# A helical minibinder against a DUF4251 domain-containing protein

The starting design is a 72-residue minibinder that lays its second and third helices across the β-strands and adjoining loops of its target, a DUF4251 domain-containing protein from *Mucilaginibacter*.

Target sequence: MKILKTTLLALTIALAGTSVSQAQSRKDKVAAKEAAMQKILESKNFTFTAQTANPMRGGNVNLTAEYDVRITGDSVISYLPYYGRAYVAPMNPTQNDMQFTSTKFTYASTAKKGGYEIVIKPTDTKDVRQMILNVSNNGYGTLSVTNLNRDPISFYGFIEENKKPKQ

Starting binder sequence: QAEELAKQLEAKKFDSPEDMFKFYQQFMREWREEQAKEGGHHHHHHHEAEEEESEMAQTFLYYLDERGDEQQ

Structure prediction before any mutation:
């Protein structure tokens, strides 16, 4: 009886301590995610992987190939599809102005509620004028692309840190 | 528009994050269609539309993260 009562009391105290520890641990995990994401975005060394394309018209398109935008300190490397009013059947069907490498761009990061907004404005692309990336602290992202000569398009996906900037 | 999106995200019950995302996509599609009608006449509105779209995206991502954090 005394050993059982002591064990029950210790279990009750342990359960209460576990609950407080789990609440603090979860708070620490959320803060760690926020700090990690901020560091990634400030490094300018990450990749946005597109999972869904959201054209101005025609509905959403689930992406099954690997489409992404890789950002390094020196470059924005875009490999994105385009859905919308496009150039009809050129002799070279592989031309896609959403696929480019820019080495002349501005990069502005602003903290927002629960995440970050990044505005990228390249000056050495044929059609893309602005990319706005919104990122949550958990790494979810939207990418809005504004073009000079075609409808805007956006993408939903996620952000990951680049492991190595060069092969 | 961001306030309207936030009210609807708070008011509606979503069975999954995927359902919330589908709702956001429909909301944004309707908004973009309205912008296309207006944008055809007013070049000066590009900056304002881009800011509004960004704010709506921030709103959606906030509620998406909040839902994921609540499951933990």
């Amino acid at each position: 009886m005394k050993i059982l009562k002591t064990t029950l009391l210790a279990l009750t105290i342990a359960l209460a301590g576990t609950s407080v520890s789990q609440a603090q641990s979860r708070k620490d995990k959320v803060a760690a995610k926020e700090a990690a994401m901020q560091k990634i975005l400030e490094s300018k060394n990450f990749t946005f992987t597109a999972q869904t394309a959201n054209p101005m018209r025609g509905g959403n398109v689930n992406l099954t190939a690997e489409y992404d935008v890789r950002i390094t300190g020196d470059s924005v490397i875009s490999y994105l599809p385009y859905y919308g009013r496009a150039y009809v059947a050129p002799m070279n069907p592989t031309q896609n102005d959403m696929q480019f490498t820019s080495t002349k761009f501005t990069y502005a990061s602003t903290a927002k509620k629960g995440g970050y907004e990044i505005v990228i404005k390249p000056t050495d692309t044929k059609d893309v004028r602005q990319m706005i990336l919104n990122v949550s602290n958990n790494g979810y992202g939207t990418l809005s692309v504004t073009n000079l000569n075609r409808d805007p398009i956006s993408f939903y996906g996620f952000i990951e840190e680049n492991k190595k900037p060069k092969q | 528009q961001a306030e309207e999106l936030a009210k609807q995200l708070e008011a509606k019950k979503f069975d999954s994050p995927e359902d919330m995302f589908k709702f956001y996509q429909q909301f944004m599609r309707e908004w973009r269609e309205e912008q296309a009608k207006e944008g055809g006449h007013h070049h000066h509105h590009h900056h304002e539309a881009e800011e509004e779209e960004s704010e709506m995206a921030q709103t959606f991502l906030y509620y998406l993260d909040e839902r994921g954090d609540e499951q933990q």

Helix 3 makes most of the contacts. Its Ala57, Phe60, Leu61 and Leu64 cover a surface that includes target Tyr140, Thr142 and Tyr156, while Glu50, Ser54, Gln58, Asp65 and Asp69 supply hydrogen bonds. Helix 2 contributes Phe21, Gln25 and Arg32.

All structures and outcomes here are model predictions, so experiments could show different effects. Each variant is made from the incumbent, the best design so far, and compared with it.

## Phe21→Leu

Binder Phe21, in helix 2, packs against target Thr52 and Tyr156. Replacing it with leucine is computed to be favorable, and the variant becomes the incumbent.

Leu21 keeps only the Tyr156 contact. Target Asn54 loses a hydrogen bond from binder Gln25 and gains one, on its backbone, from binder Arg32. The smaller side chain may let the helix settle differently.

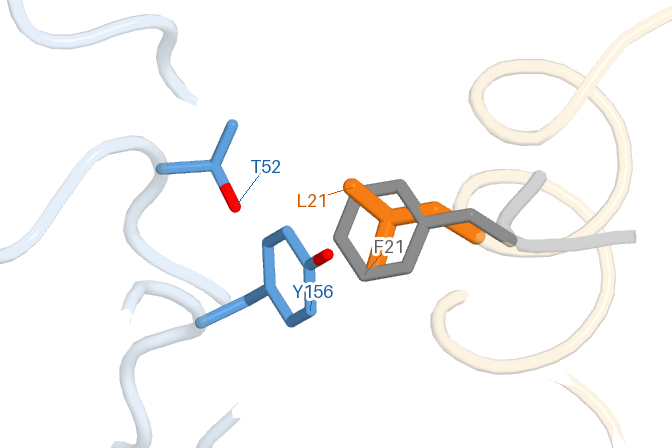
Phe21→Leu beside target Thr52 and Tyr156, with the old side chain gray, the new one orange and target residues blue. Throughout, dashed lines are the polar contacts of just the one model drawn; the text goes by what most predictions agree on, which may be fewer bonds.

## Arg32→Leu + Ser54→Asn + Gln58→Tyr

Binder Arg32 hydrogen-bonds to target Ser154 and the Asn54 backbone. In helix 3, Ser54 bonds to target Glu117 and Asn134, while Gln58 bonds to Asn134 and leans on Lys112. The variant ranks far lower.

No reliable binding arrangement emerges. Leucine cannot replace arginine's hydrogen bonds, and the larger residues may crowd target Asn134, but these effects cannot be separated.

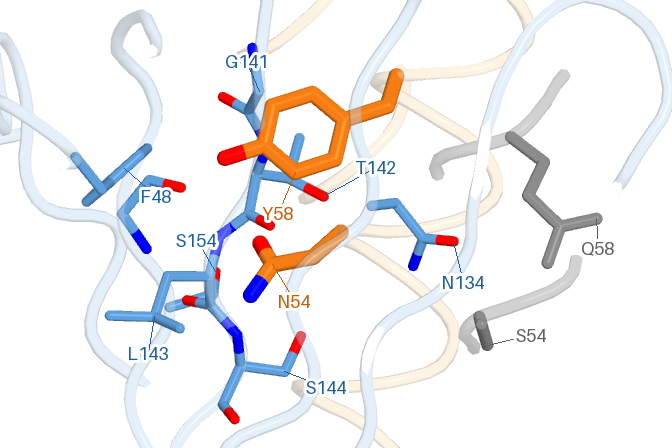
Gln58→Tyr and Ser54→Asn, overlaid on the earlier pose near target Asn134, Thr142 and Ser144.

## Glu50→Asn + Ala57→Ser + Leu61→Arg

Along helix 3, Glu50 hydrogen-bonds to target Gln130, and Ala57 rests on target Asn134 and Thr142. Leu61 nestles among target Asn134, Val135, Tyr140, Gly141 and Thr142. These mutations together are expected to reduce affinity sharply.

The binder's placement becomes uncertain. Burying a charge at position 61 is a plausible cost, though either accompanying mutation could contribute.

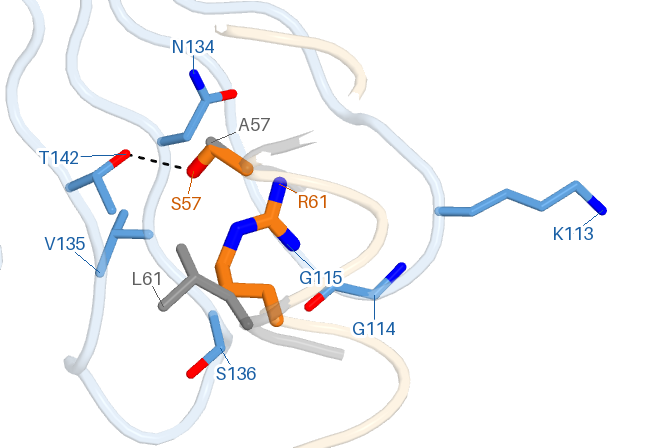
Leu61→Arg and Ala57→Ser near target Asn134, Val135, Ser136 and Thr142.

## Glu50→Thr + Leu61→Trp + Tyr62→Phe

This variant alters the same Glu50 and Leu61, along with binder Tyr62, which lies against target Lys113. It is computed to be strongly unfavorable.

Thr50 contacts target Ile132, Ser144 and Thr146, and Phe62 stays on Lys113. Trp61 reaches target Ser136 and bonds to the Asn134 backbone but leaves Val135 and Thr142. Helix 2 also loses hydrogen bonds to the target. The indole may be too bulky for the helices to seat as before.

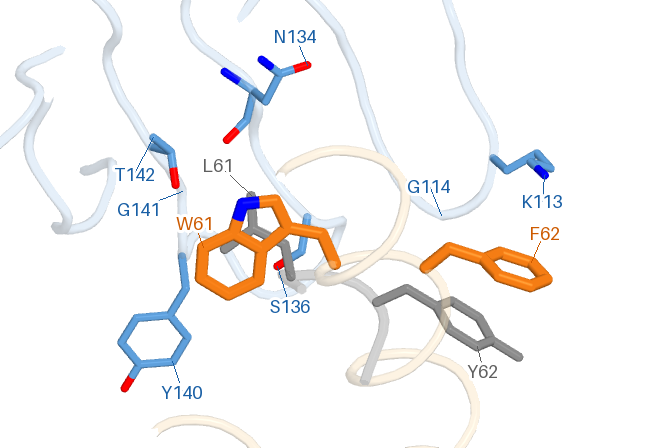
Leu61→Trp and Tyr62→Phe with target Lys113, Asn134, Ser136 and Tyr140.

## Tyr62→Phe

Here the only mutation removes the hydroxyl from the binder ring lying on target Lys113. The ranking is essentially unchanged, and the incumbent stays.

Phe62 preserves the contact, so the hydroxyl appears dispensable. The previous loss therefore probably arises at position 50, position 61 or both.

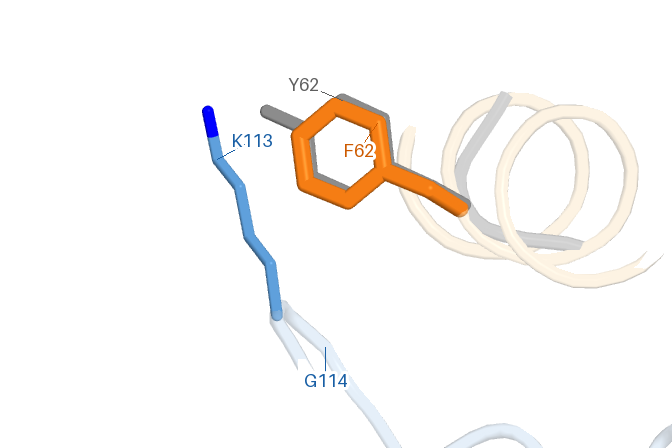
Tyr62→Phe next to target Lys113 and Gly114.

## Arg32→Lys + Glu53→Asp + Leu61→Ala

Three binder side chains shorten: Arg32, which bonds to target Asn54 and Ser154; Glu53, which grazes target Ser144; and the closely surrounded Leu61. The combination ranks much lower.

The model cannot dock it with confidence. Alanine would leave much of leucine's space empty, and lysine may not reproduce arginine's bonding geometry.

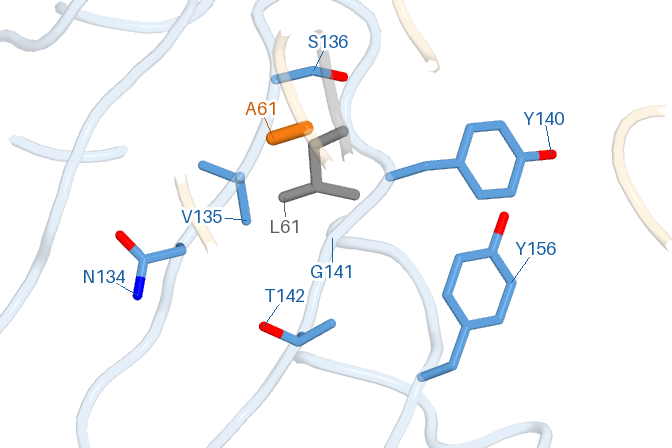
Leu61→Ala among target Asn134, Val135, Tyr140, Gly141 and Thr142.

## Phe60→Tyr

Binder Phe60, in helix 3, packs against target Tyr156. Adding a hydroxyl is expected to reduce affinity greatly.

The variant has no dependable pose, so the cause must be inferred. The ring tip may occupy a tight space where a hydroxyl would clash or be buried without a partner.

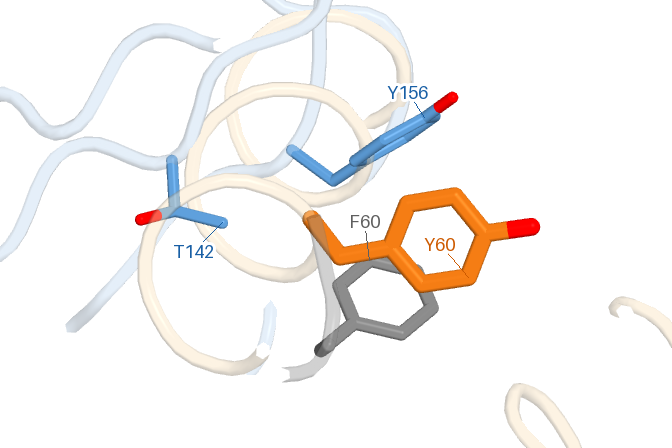
Phe60→Tyr, superimposed on the earlier pose beside target Thr142 and Tyr156.

## Lys22→Asp + Tyr62→Ile + Asp69→Ile

Binder Lys22 has no lasting target contact, and Tyr62 rests on target Lys113. Asp69 forms a salt bridge with target Lys33 and a hydrogen bond with Asn138. The set is computed to be unfavorable.

Asp22 gains a bond to target Asn60 and Ile62 retains Lys113, but Ile69 merely brushes target Tyr140. Binder Asp65 also loses its bonds to the backbone of target Asn137 and Asn138. Loosening this polar anchorage is a likely cost.

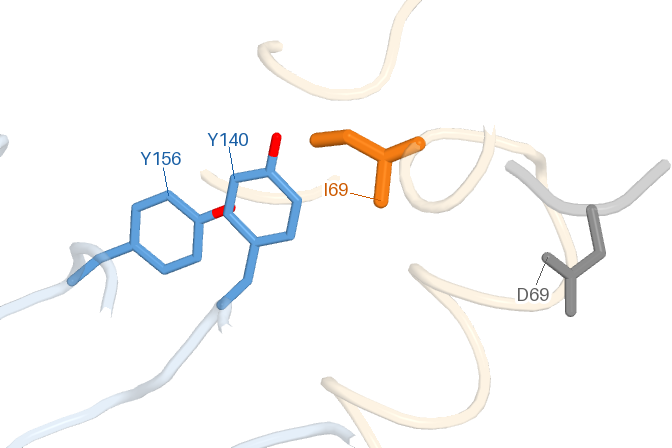
Asp69→Ile near target Tyr140 and Tyr156, with the old binder laid onto the new pose.

## Glu33→Tyr

Binder Glu33, in helix 2, makes only glancing contact with target Met56. With tyrosine there, the design ranks about the same and is not kept.

The ring is equally peripheral, which suggests little opportunity for packing from this position.

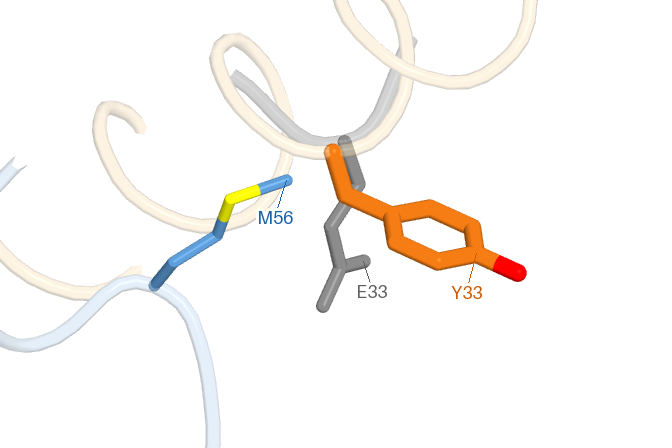
Glu33→Tyr near target Met56.

## Gln25→His

Binder Gln25 hydrogen-bonds to target Thr52 and Asn60 and packs against Asn54 and Asn60. Histidine is computed to be neutral, leaving the incumbent in place.

His25 touches all three and keeps the Asn60 bond, although binder Arg29 loses its own bond to that residue. One polar side chain seems to substitute adequately for another.

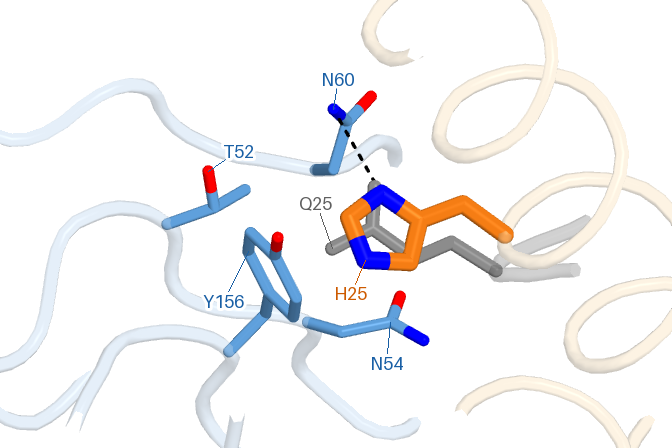
Gln25→His with target Thr52, Asn54 and Asn60.

## Leu21→Met + Gln25→Leu + His43→Tyr

Binder Leu21 sits on target Tyr156, Gln25 bonds to target Thr52 and Asn60, and His43 in helix 3 has no steady partner. No appreciable change in affinity is expected, and the mutations are dropped.

Met21 keeps Tyr156, Leu25 packs on target Asn54 and Asn60 without hydrogen bonds, and Tyr43 reaches target Met56. New packing may offset the lost bonds, or those bonds may matter little.

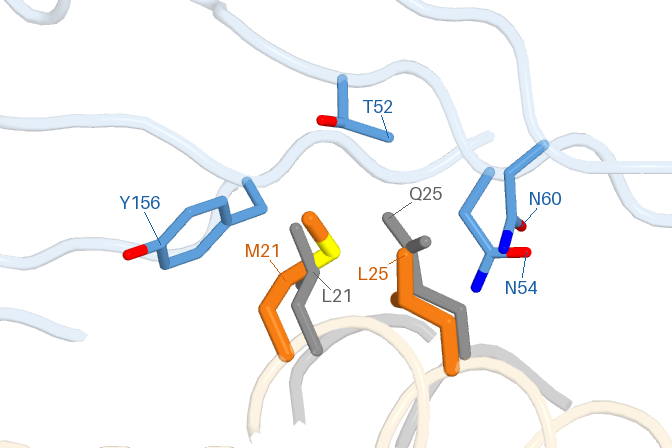
Gln25→Leu and Leu21→Met near target Thr52, Asn54, Asn60 and Tyr156.

## Gly68→Ile

Binder Gly68, near the end of helix 3, makes no consistent contact with the target. Isoleucine is expected to enhance affinity, and it joins Leu21 in the incumbent.

Ile68 packs against target Tyr140, while binder Arg32 loses its bond to the target Asn54 backbone. Covering the aromatic ring probably helps, and replacing a flexible glycine may also steady the helix.

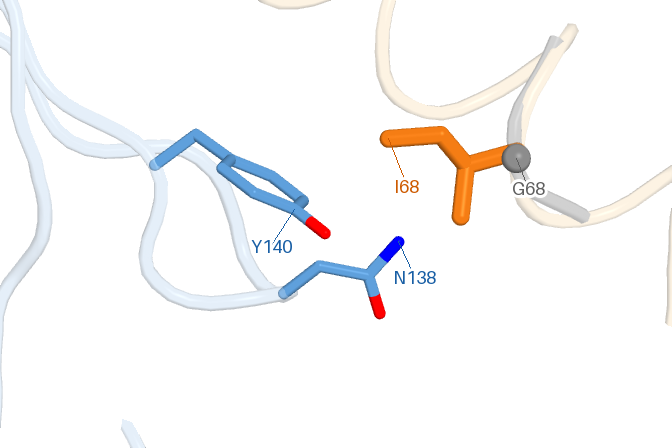
Gly68→Ile beside target Asn138 and Tyr140.

## Arg29→Trp + Asp65→Thr + Asp69→Tyr

Binder Arg29 skims the target loop from Gly58 to Asn60. Asp65 hydrogen-bonds to target Ser136, Asn138 and the backbone of Asn137 and Asn138, while Asp69 engages target Lys33 and Asn138. The variant falls far below the incumbent in rank.

Its position on the target is unresolved. Removing both carboxylates plausibly dismantles the polar network, though the tryptophan could also interfere.

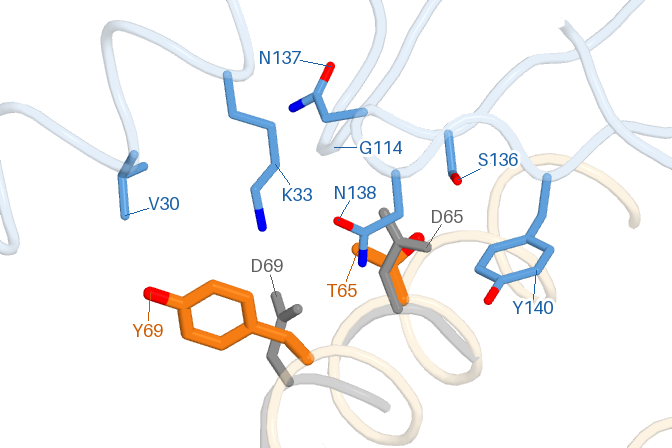
Asp65→Thr and Asp69→Tyr, placed on the earlier pose near target Lys33, Ser136, Asn137 and Asn138.

## Ala36→Glu

Binder Ala36, in helix 2, lacks a persistent target contact. Glutamate leaves the ranking about level and is not carried forward.

Glu36 packs on target Met56 and forms a salt bridge with Arg57. Such a pair may gain little over the interactions each charge already has with water.

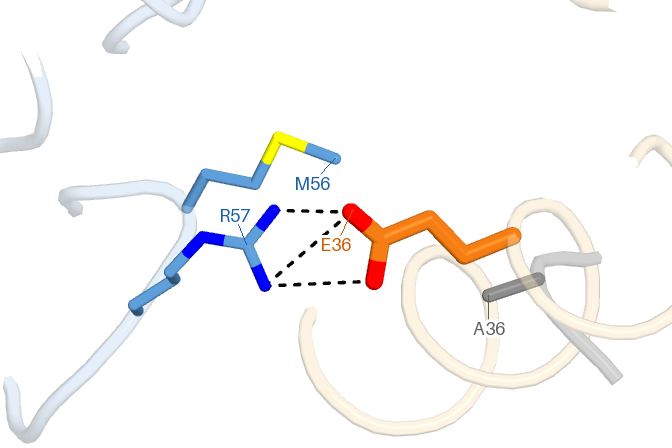
Ala36→Glu with target Met56 and Arg57.

## Leu61→Ser

This mutation alone replaces the binder leucine lodged among target Asn134, Val135, Tyr140, Gly141 and Thr142. It is computed to be highly unfavorable.

Ser61 touches only target Ser136. Binder Ala57 also loses target Thr142, and Gln58 loses Asn134. Leucine thus appears to fill the site and seat its neighbors, consistent with the losses in variants carrying arginine, tryptophan or alanine here.

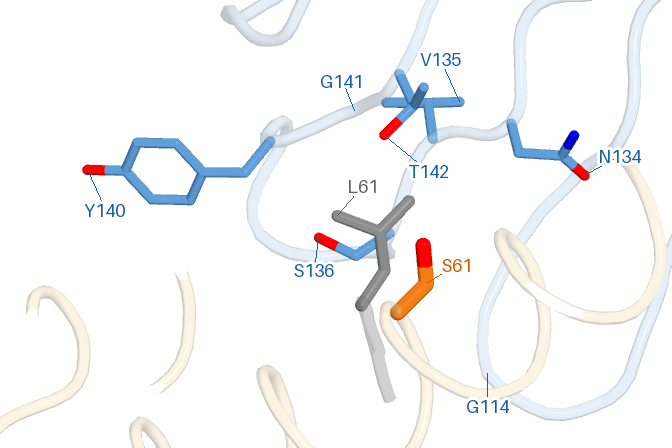
Leu61→Ser amid target Asn134, Ser136, Tyr140 and Thr142.

## Arg29→Val

Binder Arg29 lightly touches target Gly58, Gly59 and Asn60. Valine is expected to have little effect on affinity, and the incumbent stands.

Val29 only grazes Asn60, and binder Leu61 loses its contact with target Thr142. Arginine's length and charge seem unnecessary here.

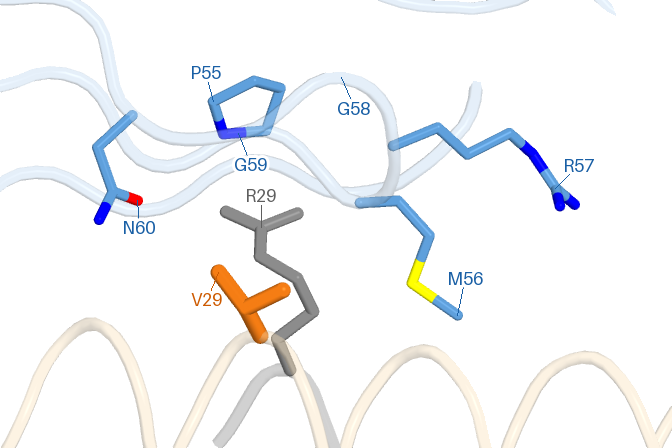
Arg29→Val by the target loop from Pro55 to Asn60.

## Gln25→His in the Ile68 background

In the current incumbent, binder Gln25 packs against and hydrogen-bonds to target Asn60. The histidine variant again ranks about the same and is set aside.

His25 keeps that bond and adds packing on target Thr52 and Asn54, while binder Arg32 regains the Asn54 backbone. These extra contacts bring no evident benefit.

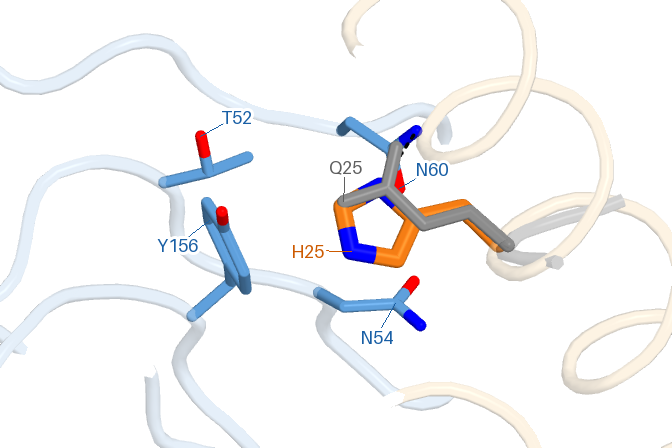
Gln25→His in the Ile68 background, beside target Thr52, Asn54 and Asn60.

## Arg29→Gln + Ala49→Val + Glu50→Val

Binder Arg29 skirts the loop around target Gly59. In helix 3, Ala49 has no regular partner and Glu50 bonds to target Gln130. The variant ranks higher and becomes the incumbent.

Gln29 packs on target Gly59, Val49 on Met56, and Val50 on Ile132 and Pro152. Binder Arg32, Ala36 and His46 also gain packing, while Gln25 loses target Asn60 and Ala57 loses Asn134. Matching valines to nonpolar target residues plausibly helps, but no mutation can be credited individually.

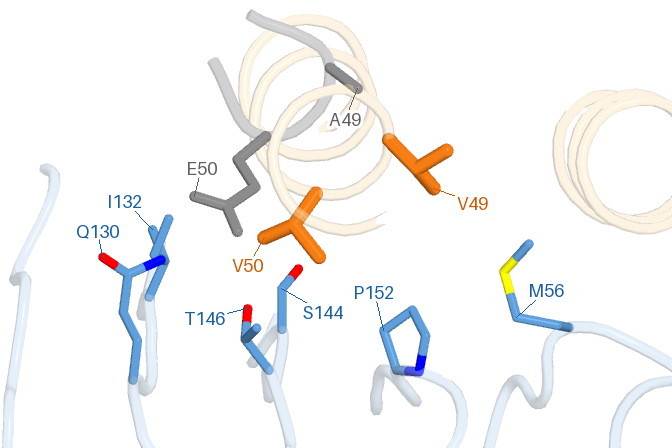
Glu50→Val and Ala49→Val with target Met56, Gln130, Ile132 and Pro152.

## The overall best design

The best design carries Phe21→Leu + Arg29→Gln + Ala49→Val + Glu50→Val + Gly68→Ile. It ranks far higher than the start, and its interface is predicted with confidence.

Final binder sequence: QAEELAKQLEAKKFDSPEDMLKFYQQFMQEWREEQAKEGGHHHHHHHEVVEEESEMAQTFLYYLDERIDEQQ

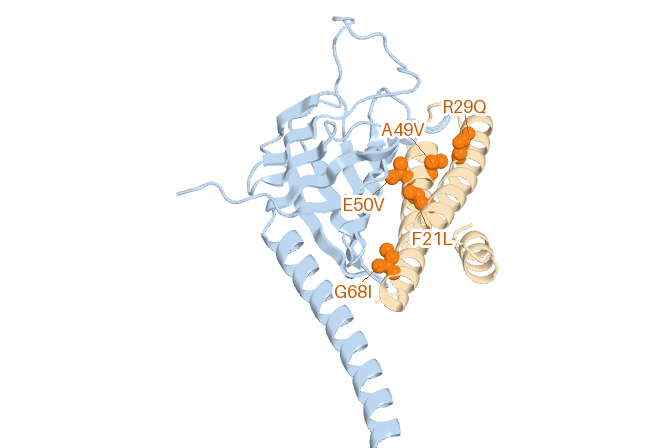
The final complex, with the target pale blue, the binder pale orange and side chains that differ from the start as orange spheres.

## What this target wants

The predictions favor a closely fitted nonpolar face on helix 3. Its core is Leu61 against target Asn134, Val135, Tyr140 and Gly141, and Phe60 against target Tyr156. Binder Leu64 and Ile68 cover target Tyr140, and leucine is preferred to phenylalanine at binder position 21. Valines at 49 and 50, favored as part of a group, extend the packing to target Met56, Ile132 and Pro152.

The favored designs surround this face with polar partners: binder Asp65 for the target's Ser136–Asn138 segment, Asp69 for Lys33, Ser54 and Gln58 for Glu117 and Asn134, and Arg32 for Ser154. Evidence for these comes only from contacts and combined mutations. Binder positions 25, 29, 33 and 36 tolerate substitution, and position 62 accepts either tyrosine or phenylalanine.

The predictions argue against a hydroxyl on Phe60 and a small polar residue at 61. Less directly, they disfavor charge, extra bulk or alanine at 61, and loss of the carboxylates at 65 and 69.